# Exploring a nanobody interface, mutant by mutant

The target is a polymerase nucleotidyl transferase domain-containing protein from Thermoprotei, possibly just one domain of it.

Target sequence: MMRGVNAGSLWNGTPAMKIIEKFIEEVRDKGVTIKALILIGSRARGDWKPWSDIDLLVVVDKDEDKYKIPVGIIDARPYTISELLEGIEKCEVEIIEAFEYGKVILDDGTWAEMRSRYAEVKKKYGIERYRGGWRIRNRA

Starting nanobody, the first template: EVQLVESGGGLVQAGGSLRLFCAASGFTVSDNMMAWLRQAPGKRREWVALIFEGGDLQYADSVKDRFTISRDNAKNTVSLQMNSLKPEDTAIYFCARMDLFLVDLWGQGTQVTVSS

Predicted complex (target, then binder):
Amino acid sequence: MMRGVNAGSLWNGTPAMKIIEKFIEEVRDKGVTIKALILIGSRARGDWKPWSDIDLLVVVDKDEDKYKIPVGIIDARPYTISELLEGIEKCEVEIIEAFEYGKVILDDGTWAEMRSRYAEVKKKYGIERYRGGWRIRNRA
Amino acid sequence: EVQLVESGGGLVQAGGSLRLFCAASGFTVSDNMMAWLRQAPGKRREWVALIFEGGDLQYADSVKDRFTISRDNAKNTVSLQMNSLKPEDTAIYFCARMDLFLVDLWGQGTQVTVSS
Repeated sequence: MMRGVNAGSLWNGTPAMKIIEKFIEEVRDKGVTIKALILIGSRARGDWKPWSDIDLLVVVDKDEDKYKIPVGIIDARPYTISELLEGIEKCEVEIIEAFEYGKVILDDGTWAEMRSRYAEVKKKYGIERYRGGWRIRNRA
Repeated sequence: EVQLVESGGGLVQAGGSLRLFCAASGFTVSDNMMAWLRQAPGKRREWVALIFEGGDLQYADSVKDRFTISRDNAKNTVSLQMNSLKPEDTAIYFCARMDLFLVDLWGQGTQVTVSS
């Protein structure tokens, strides 16, 4: 079930969530199972402008589904579950940003499970906010 | 049949200019939101320039003031004038029709390579 998220609007006043809703419909129409859909980037942080991209992290079931994601002003970053786990373990900045500032639009339980794994990794490596970025105290 | 066919791509030196063309058939470009998108090596496809049905224009920040989208309603074409080209502009460029800011019709793409 889609969660209410304030993603702002576009130049013409169109709510970004209306575009995201159409994106979800198109993904599902292609037979893709969305495990999680996370608003990221400026629209998640709240420093967006009308011309900002709509940045989404999309967790998909199968590797081939990554190539069925609609394109437009949405900048969709598809991940399989294994790629998401790898990104967590490697402390990739995009993944850190997604768990720290991301706004959950859809989640079948996958994102919640991965958040628990991220919390473990965060503690293990000492991931913390530092001068507008992230610092990893126990270097991997 | 409904289709988009791009042309005008090629190799150009940094600082140079290139004009891309997109011929539409099976529908009227001025009745639709039209766009240019690009895909650089190893990167995801991104929008570059939009022209709305009413003629309003929008550009991605990375190309603003260097690229100009336009259309020729008599020829049913969309064009992209690219000036002050940089190596990071190297990409396959796609003409597209959009519905609610999502692409519903793609061209095959035309390669633009900007050498330093």

The target's site combines a loop around W11 and N12, a helix carrying K18, I19, K22 and F23, and a loop-to-strand stretch from V71 to R77, with W51 and D53 nearby. Numbering is sequential along each chain, not by antibody convention.

All structures and outcomes here are computed, and no experiment backs them. Each mutant alters the template, the best binder so far, and is judged against it.

## Mutant 1

Q: Are F52Y and L102N together predicted to weaken or strengthen binding?

A: They weaken it greatly. In the template, F52 in CDR2 rests against target W11, and L102 in CDR3 against target K22, F23 and I74. The mutant has no reliable pose. Polar asparagine may suit that greasy patch poorly, but the two mutations cannot be separated.

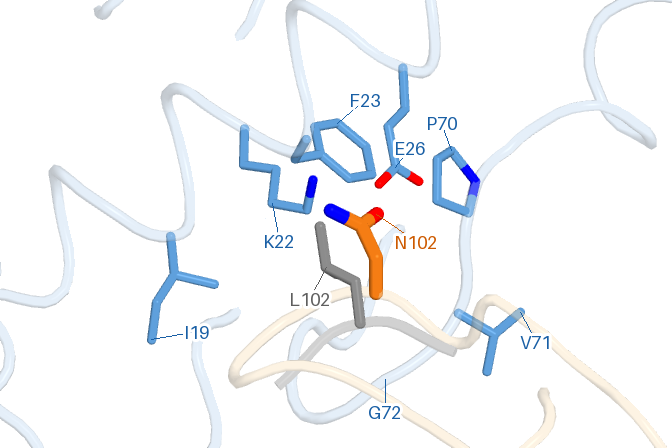
L102N overlaid on the template's pose near target K22 and F23, with the old side chain gray, the new one orange and target residues blue. Each close-up shows one of several predicted models, with close polar atoms joined by dashes; some don't hold up in repeat predictions, and the text doesn't count them.

## Mutant 2

Q: Before Q58L goes on an order sheet, is it expected to hurt binding?

A: Yes, predicted binding suffers. Q58 in CDR2 both touches and hydrogen-bonds to target W11. Leucine's side chain cannot make that bond, which may be why no dependable pose emerges.

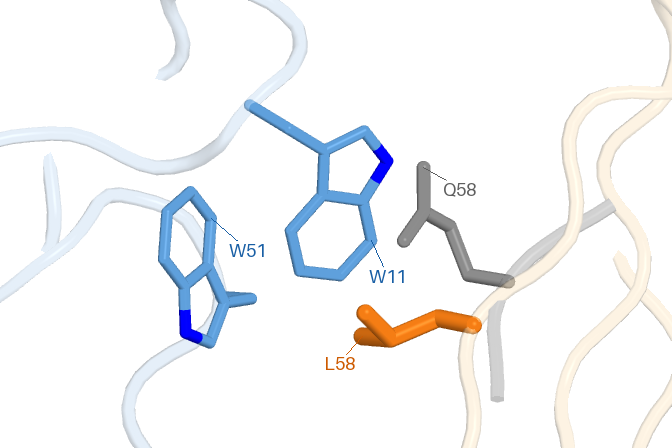
Q58L beside target W11 and W51.

## Mutant 3

Q: Does F101W leave modelled binding better or worse?

A: Far worse. F101 in CDR3 nestles among target W11, N12, I19 and I73, and its backbone hydrogen-bonds to that of I73. The mutant cannot be placed with confidence, suggesting that tryptophan is too large for this space.

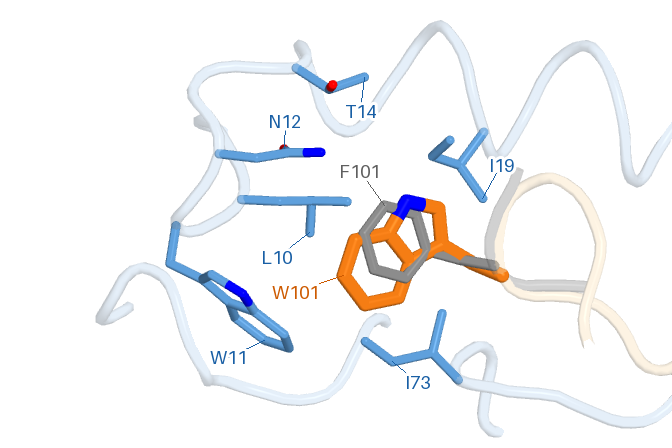
F101W among target L10, W11, I19 and I73.

## Mutant 4

Q: True or false: V103Y is predicted to make a weaker binder.

A: True, much weaker. V103 in CDR3 lies against target V71, their backbones hydrogen-bonded. With tyrosine the pose is uncertain, perhaps because a bulky ring disrupts this close pairing.

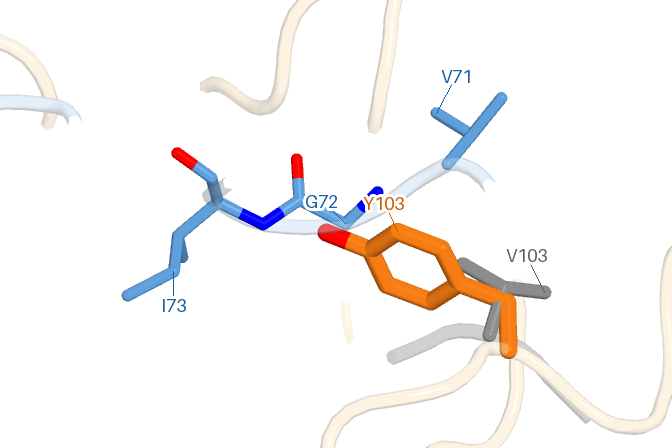
V103Y overlaid on the template's pose beside target V71, G72 and I73.

## Mutant 5

Q: Do S30I and Q58M weaken or strengthen predicted binding?

A: They weaken it, and no clear pose is found. S30 in CDR1 has no stable contact to lose, while methionine gives up Q58's hydrogen-bonding amide at target W11. Either mutation could be responsible.

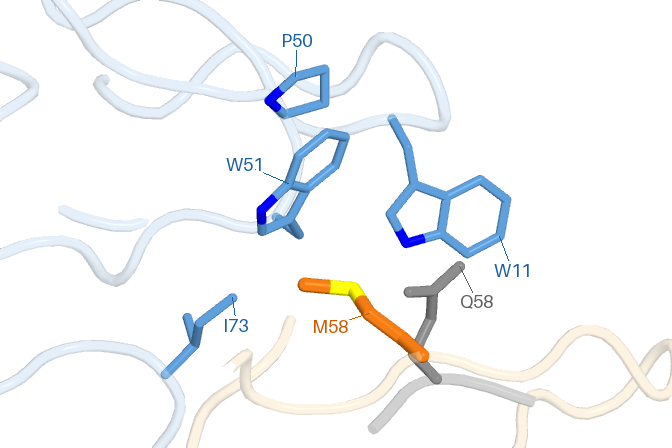
Q58M near target W11, W51 and I73.

## Mutant 6

Q: Before ordering Q58S, should we expect it to hurt binding?

A: Yes, predicted binding suffers badly, and the pose is unresolved. Serine is polar but probably too short to reproduce glutamine's hydrogen bond and packing with target W11.

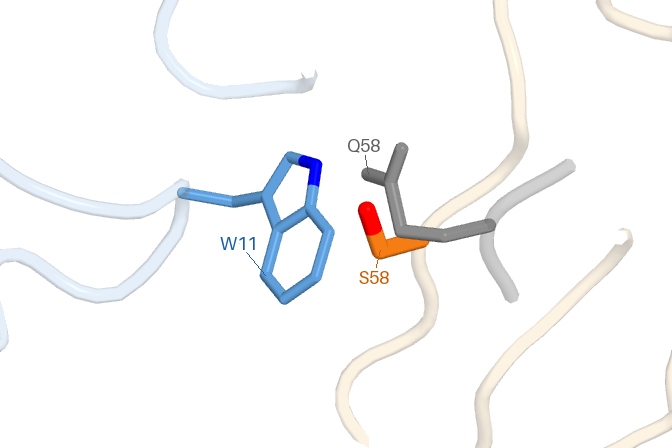
Q58S beside target W11.

## Mutant 7

Q: Do F52E and Q58M leave modelled binding better or worse?

A: Far better, and this becomes the template. Where F52 only leaned on target W11, E52 hydrogen-bonds to target W11 and N12. M58 loses glutamine's hydrogen bond but touches both target W11 and W51. Binder D61 also meets target W51, while binder R45 leaves target V71.

Plausibly, glutamate supplies the polar contacts while flexible methionine fits against two tryptophans. Q58M fared worse alongside S30I, so context matters, and neither mutation earns the credit alone.

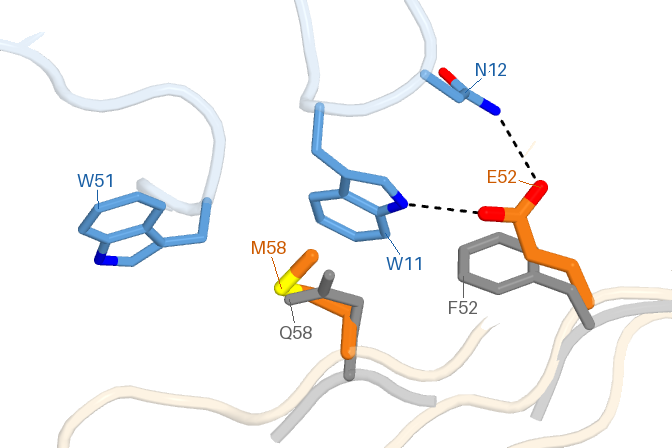
Q58M and F52E with target W11, N12 and W51.

## Mutant 8

Q: True or false: L50H with E52L is predicted to make a weaker binder.

A: True, far weaker, with no trustworthy pose. Histidine makes L50's hydrophobic CDR2 contact with target W11 more polar, and leucine cannot form E52's hydrogen bonds to target W11 and N12. Both changes may contribute.

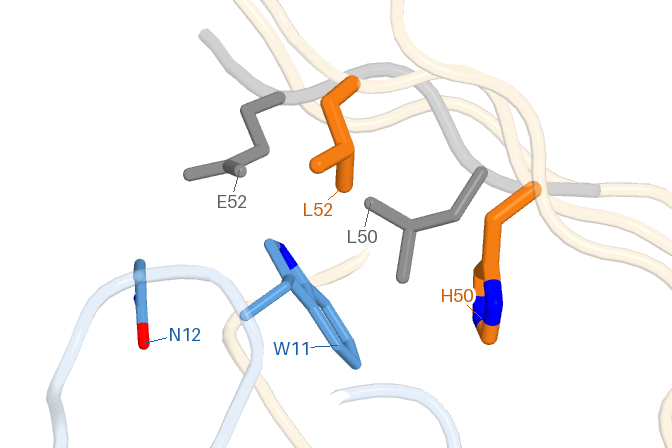
E52L and L50H near target W11 and N12.

## Mutant 9

Q: Is L100A expected to weaken or strengthen binding?

A: It weakens it sharply. L100 in CDR3 covers target K18, I19 and K22, whereas alanine only grazes the last two. Binder D99 also stops packing against target K22, and binder F101 loses target N12 and T14. Leucine's bulk seems to seat the surrounding loop on the helix.

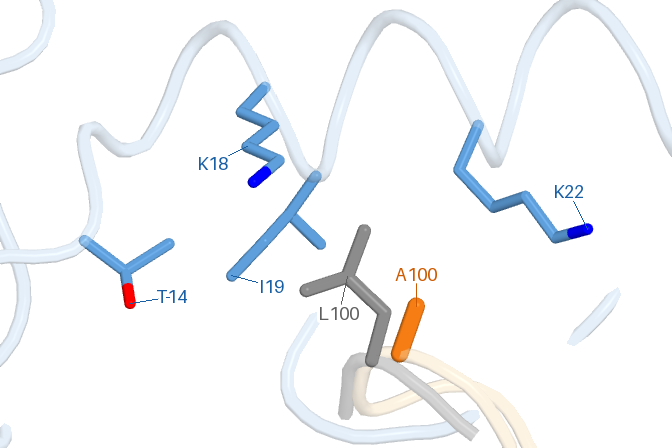
L100A facing target K18, I19 and K22.

## Mutant 10

Q: Before M58W and D99W are ordered together, are they expected to hurt binding?

A: Yes, the predicted loss is large. W58 keeps methionine's contact with target W11 but loses target W51. In CDR3, W99 merely brushes target K22, with which D99 forms a salt bridge. Losing that charge pair is a likely cost, though its share is unknown.

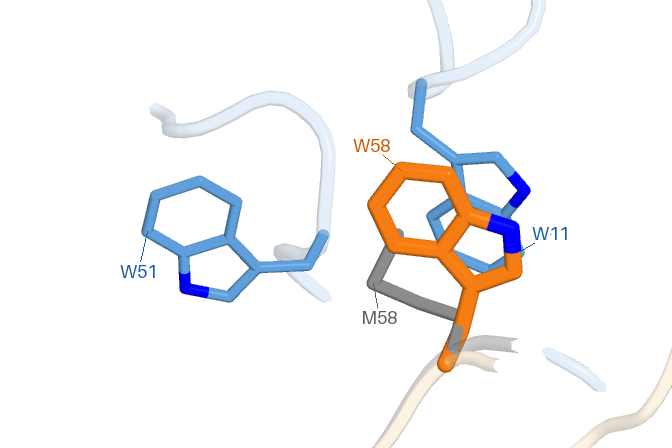
M58W beside target W11 and W51.

## Mutant 11

Q: Does S30K leave modelled binding better or worse?

A: Neither; it looks about equal, and the template stays. Neither serine nor lysine makes a lasting target contact here, which probably explains the tolerance.

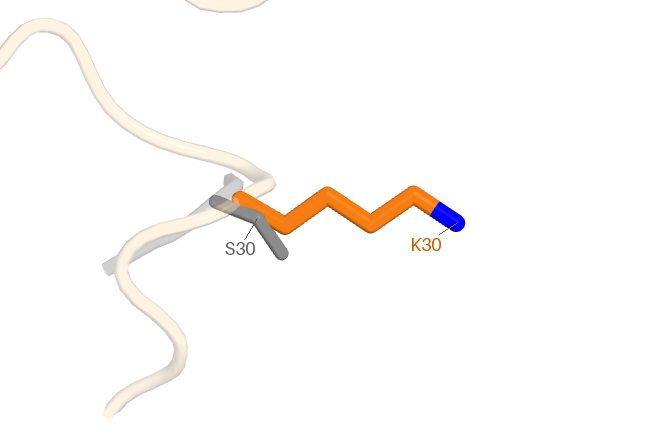
S30K, with no target residue close enough to draw.

## Mutant 12

Q: True or false: F101I is predicted to make a weaker binder.

A: True, much weaker, with no convincing pose. In the current template, F101 reaches target L10 and T14 as well as its earlier partners. Both smaller, branched isoleucine and larger tryptophan fare badly, so shape appears to matter beyond hydrophobicity.

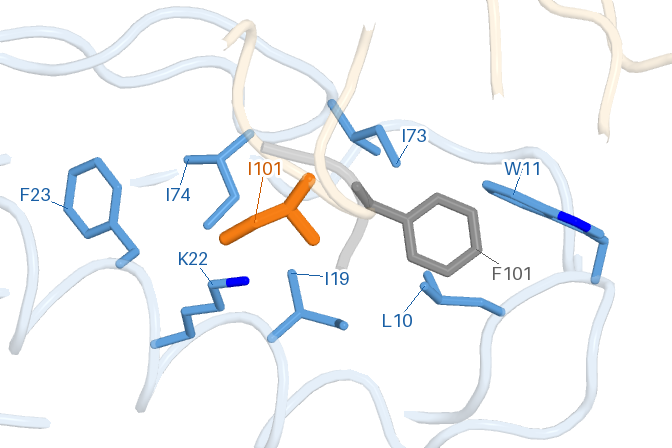
F101I among target L10, W11, I19 and I73.

## Mutant 13

Q: Do E52R and L100E weaken or strengthen predicted binding?

A: They weaken it greatly. R52 loses glutamate's hydrogen bonds and hardly reaches target N12. E100 keeps only target K22 of leucine's three partners, forming no salt bridge despite the nearby lysines. Binder D99 and F101 lose the same contacts as with L100A, hinting that position 100 needs hydrophobic bulk, though E52R may share the blame.

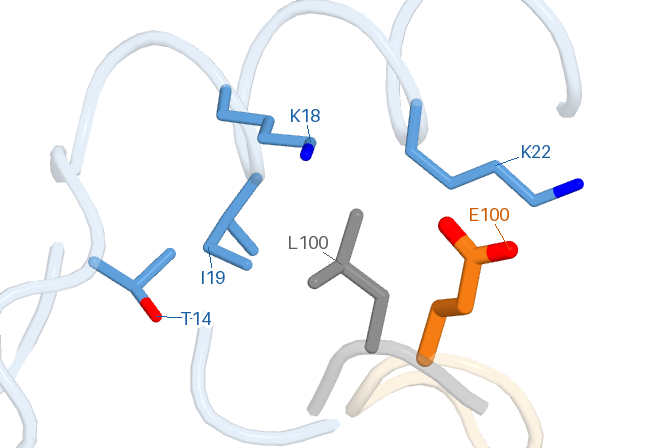
L100E facing target K18, I19 and K22.

## Mutant 14

Q: Before L57I joins an order, is it expected to hurt binding?

A: No, it is predicted to help, and it enters the template. Neither side chain at this CDR2 position touches the target consistently, but binder E52 now also packs against target N12. Isoleucine may subtly reposition CDR2; its own contacts do not explain the gain.

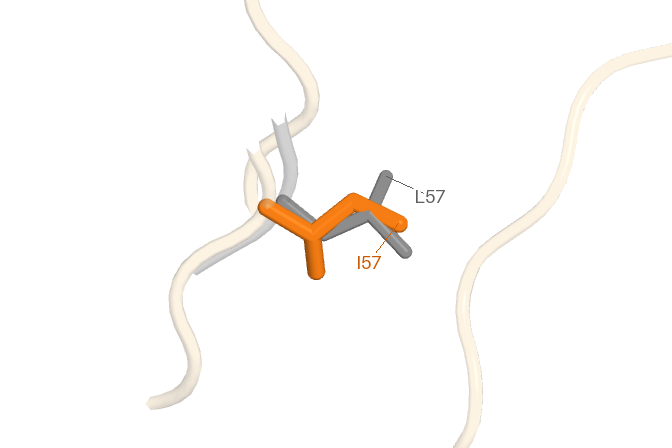
L57I, with no target residue near enough to show.

## Mutant 15

Q: Does L50I leave modelled binding better or worse?

A: Better, so it is carried forward. Both leucine and isoleucine sit against target W11. Branching closer to the backbone may give a snugger hydrophobic fit, but the unchanged contacts cannot confirm that.

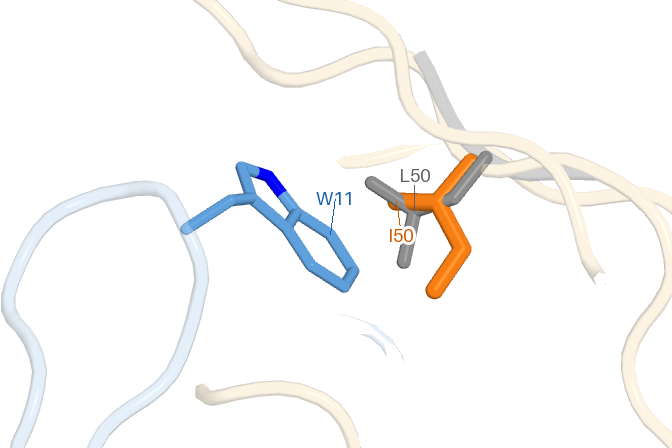
L50I beside target W11.

## Mutant 16

Q: True or false: Y59F is predicted to make a weaker binder.

A: False; modelled binding barely shifts, and the template is kept. This CDR2 position has no persistent target contact with either ring, so the hydroxyl seems dispensable.

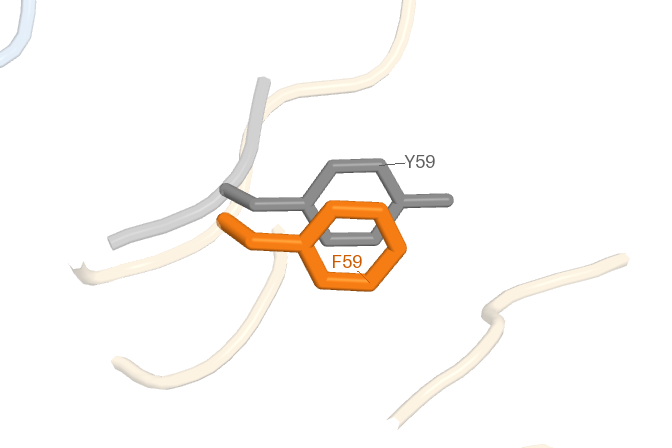
Y59F, with no target residue within drawing range.

## The resulting design

The best design carries L50I, F52E, L57I and Q58M, all in CDR2. It has a confidently modelled interface and is predicted to bind far better than the start.

Final sequence: EVQLVESGGGLVQAGGSLRLFCAASGFTVSDNMMAWLRQAPGKRREWVAIIEEGGDIMYADSVKDRFTISRDNAKNTVSLQMNSLKPEDTAIYFCARMDLFLVDLWGQGTQVTVSS

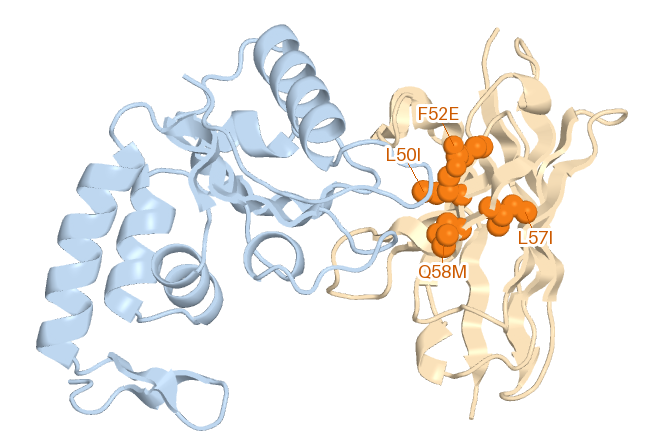
The final complex, with the target pale blue, the binder pale orange and the changed side chains as orange spheres.

## What this target wants

Around target W11, N12 and W51, the predictions favor an aliphatic side chain at binder position 50, with isoleucine ahead of leucine, and hydrogen-bonding E52 paired with long, flexible M58. They also prefer isoleucine at 57, without direct contact.

In CDR3, they favor keeping hydrophobic L100 on the target helix, the ring of F101 between target W11, I19 and I73, and compact V103 against target V71. Acidic D99 at target K22 and nonpolar L102 at target F23 also look worth keeping, though each is changed only in a double mutant.

The framework contributes too, although untested. Binder R44 forms a salt bridge with target D75, binder W47 contacts target W11, I73 and D53, binder D61 hydrogen-bonds to target W51, and binder W106 touches target V71.

The predictions argue against shrinking position 100, resizing 101, enlarging 103 or shortening 58 to serine. They also disfavor the double mutants that remove the acids at 52 or 99. S30K and Y59F, which make no stable target contact, bring no clear predicted gain.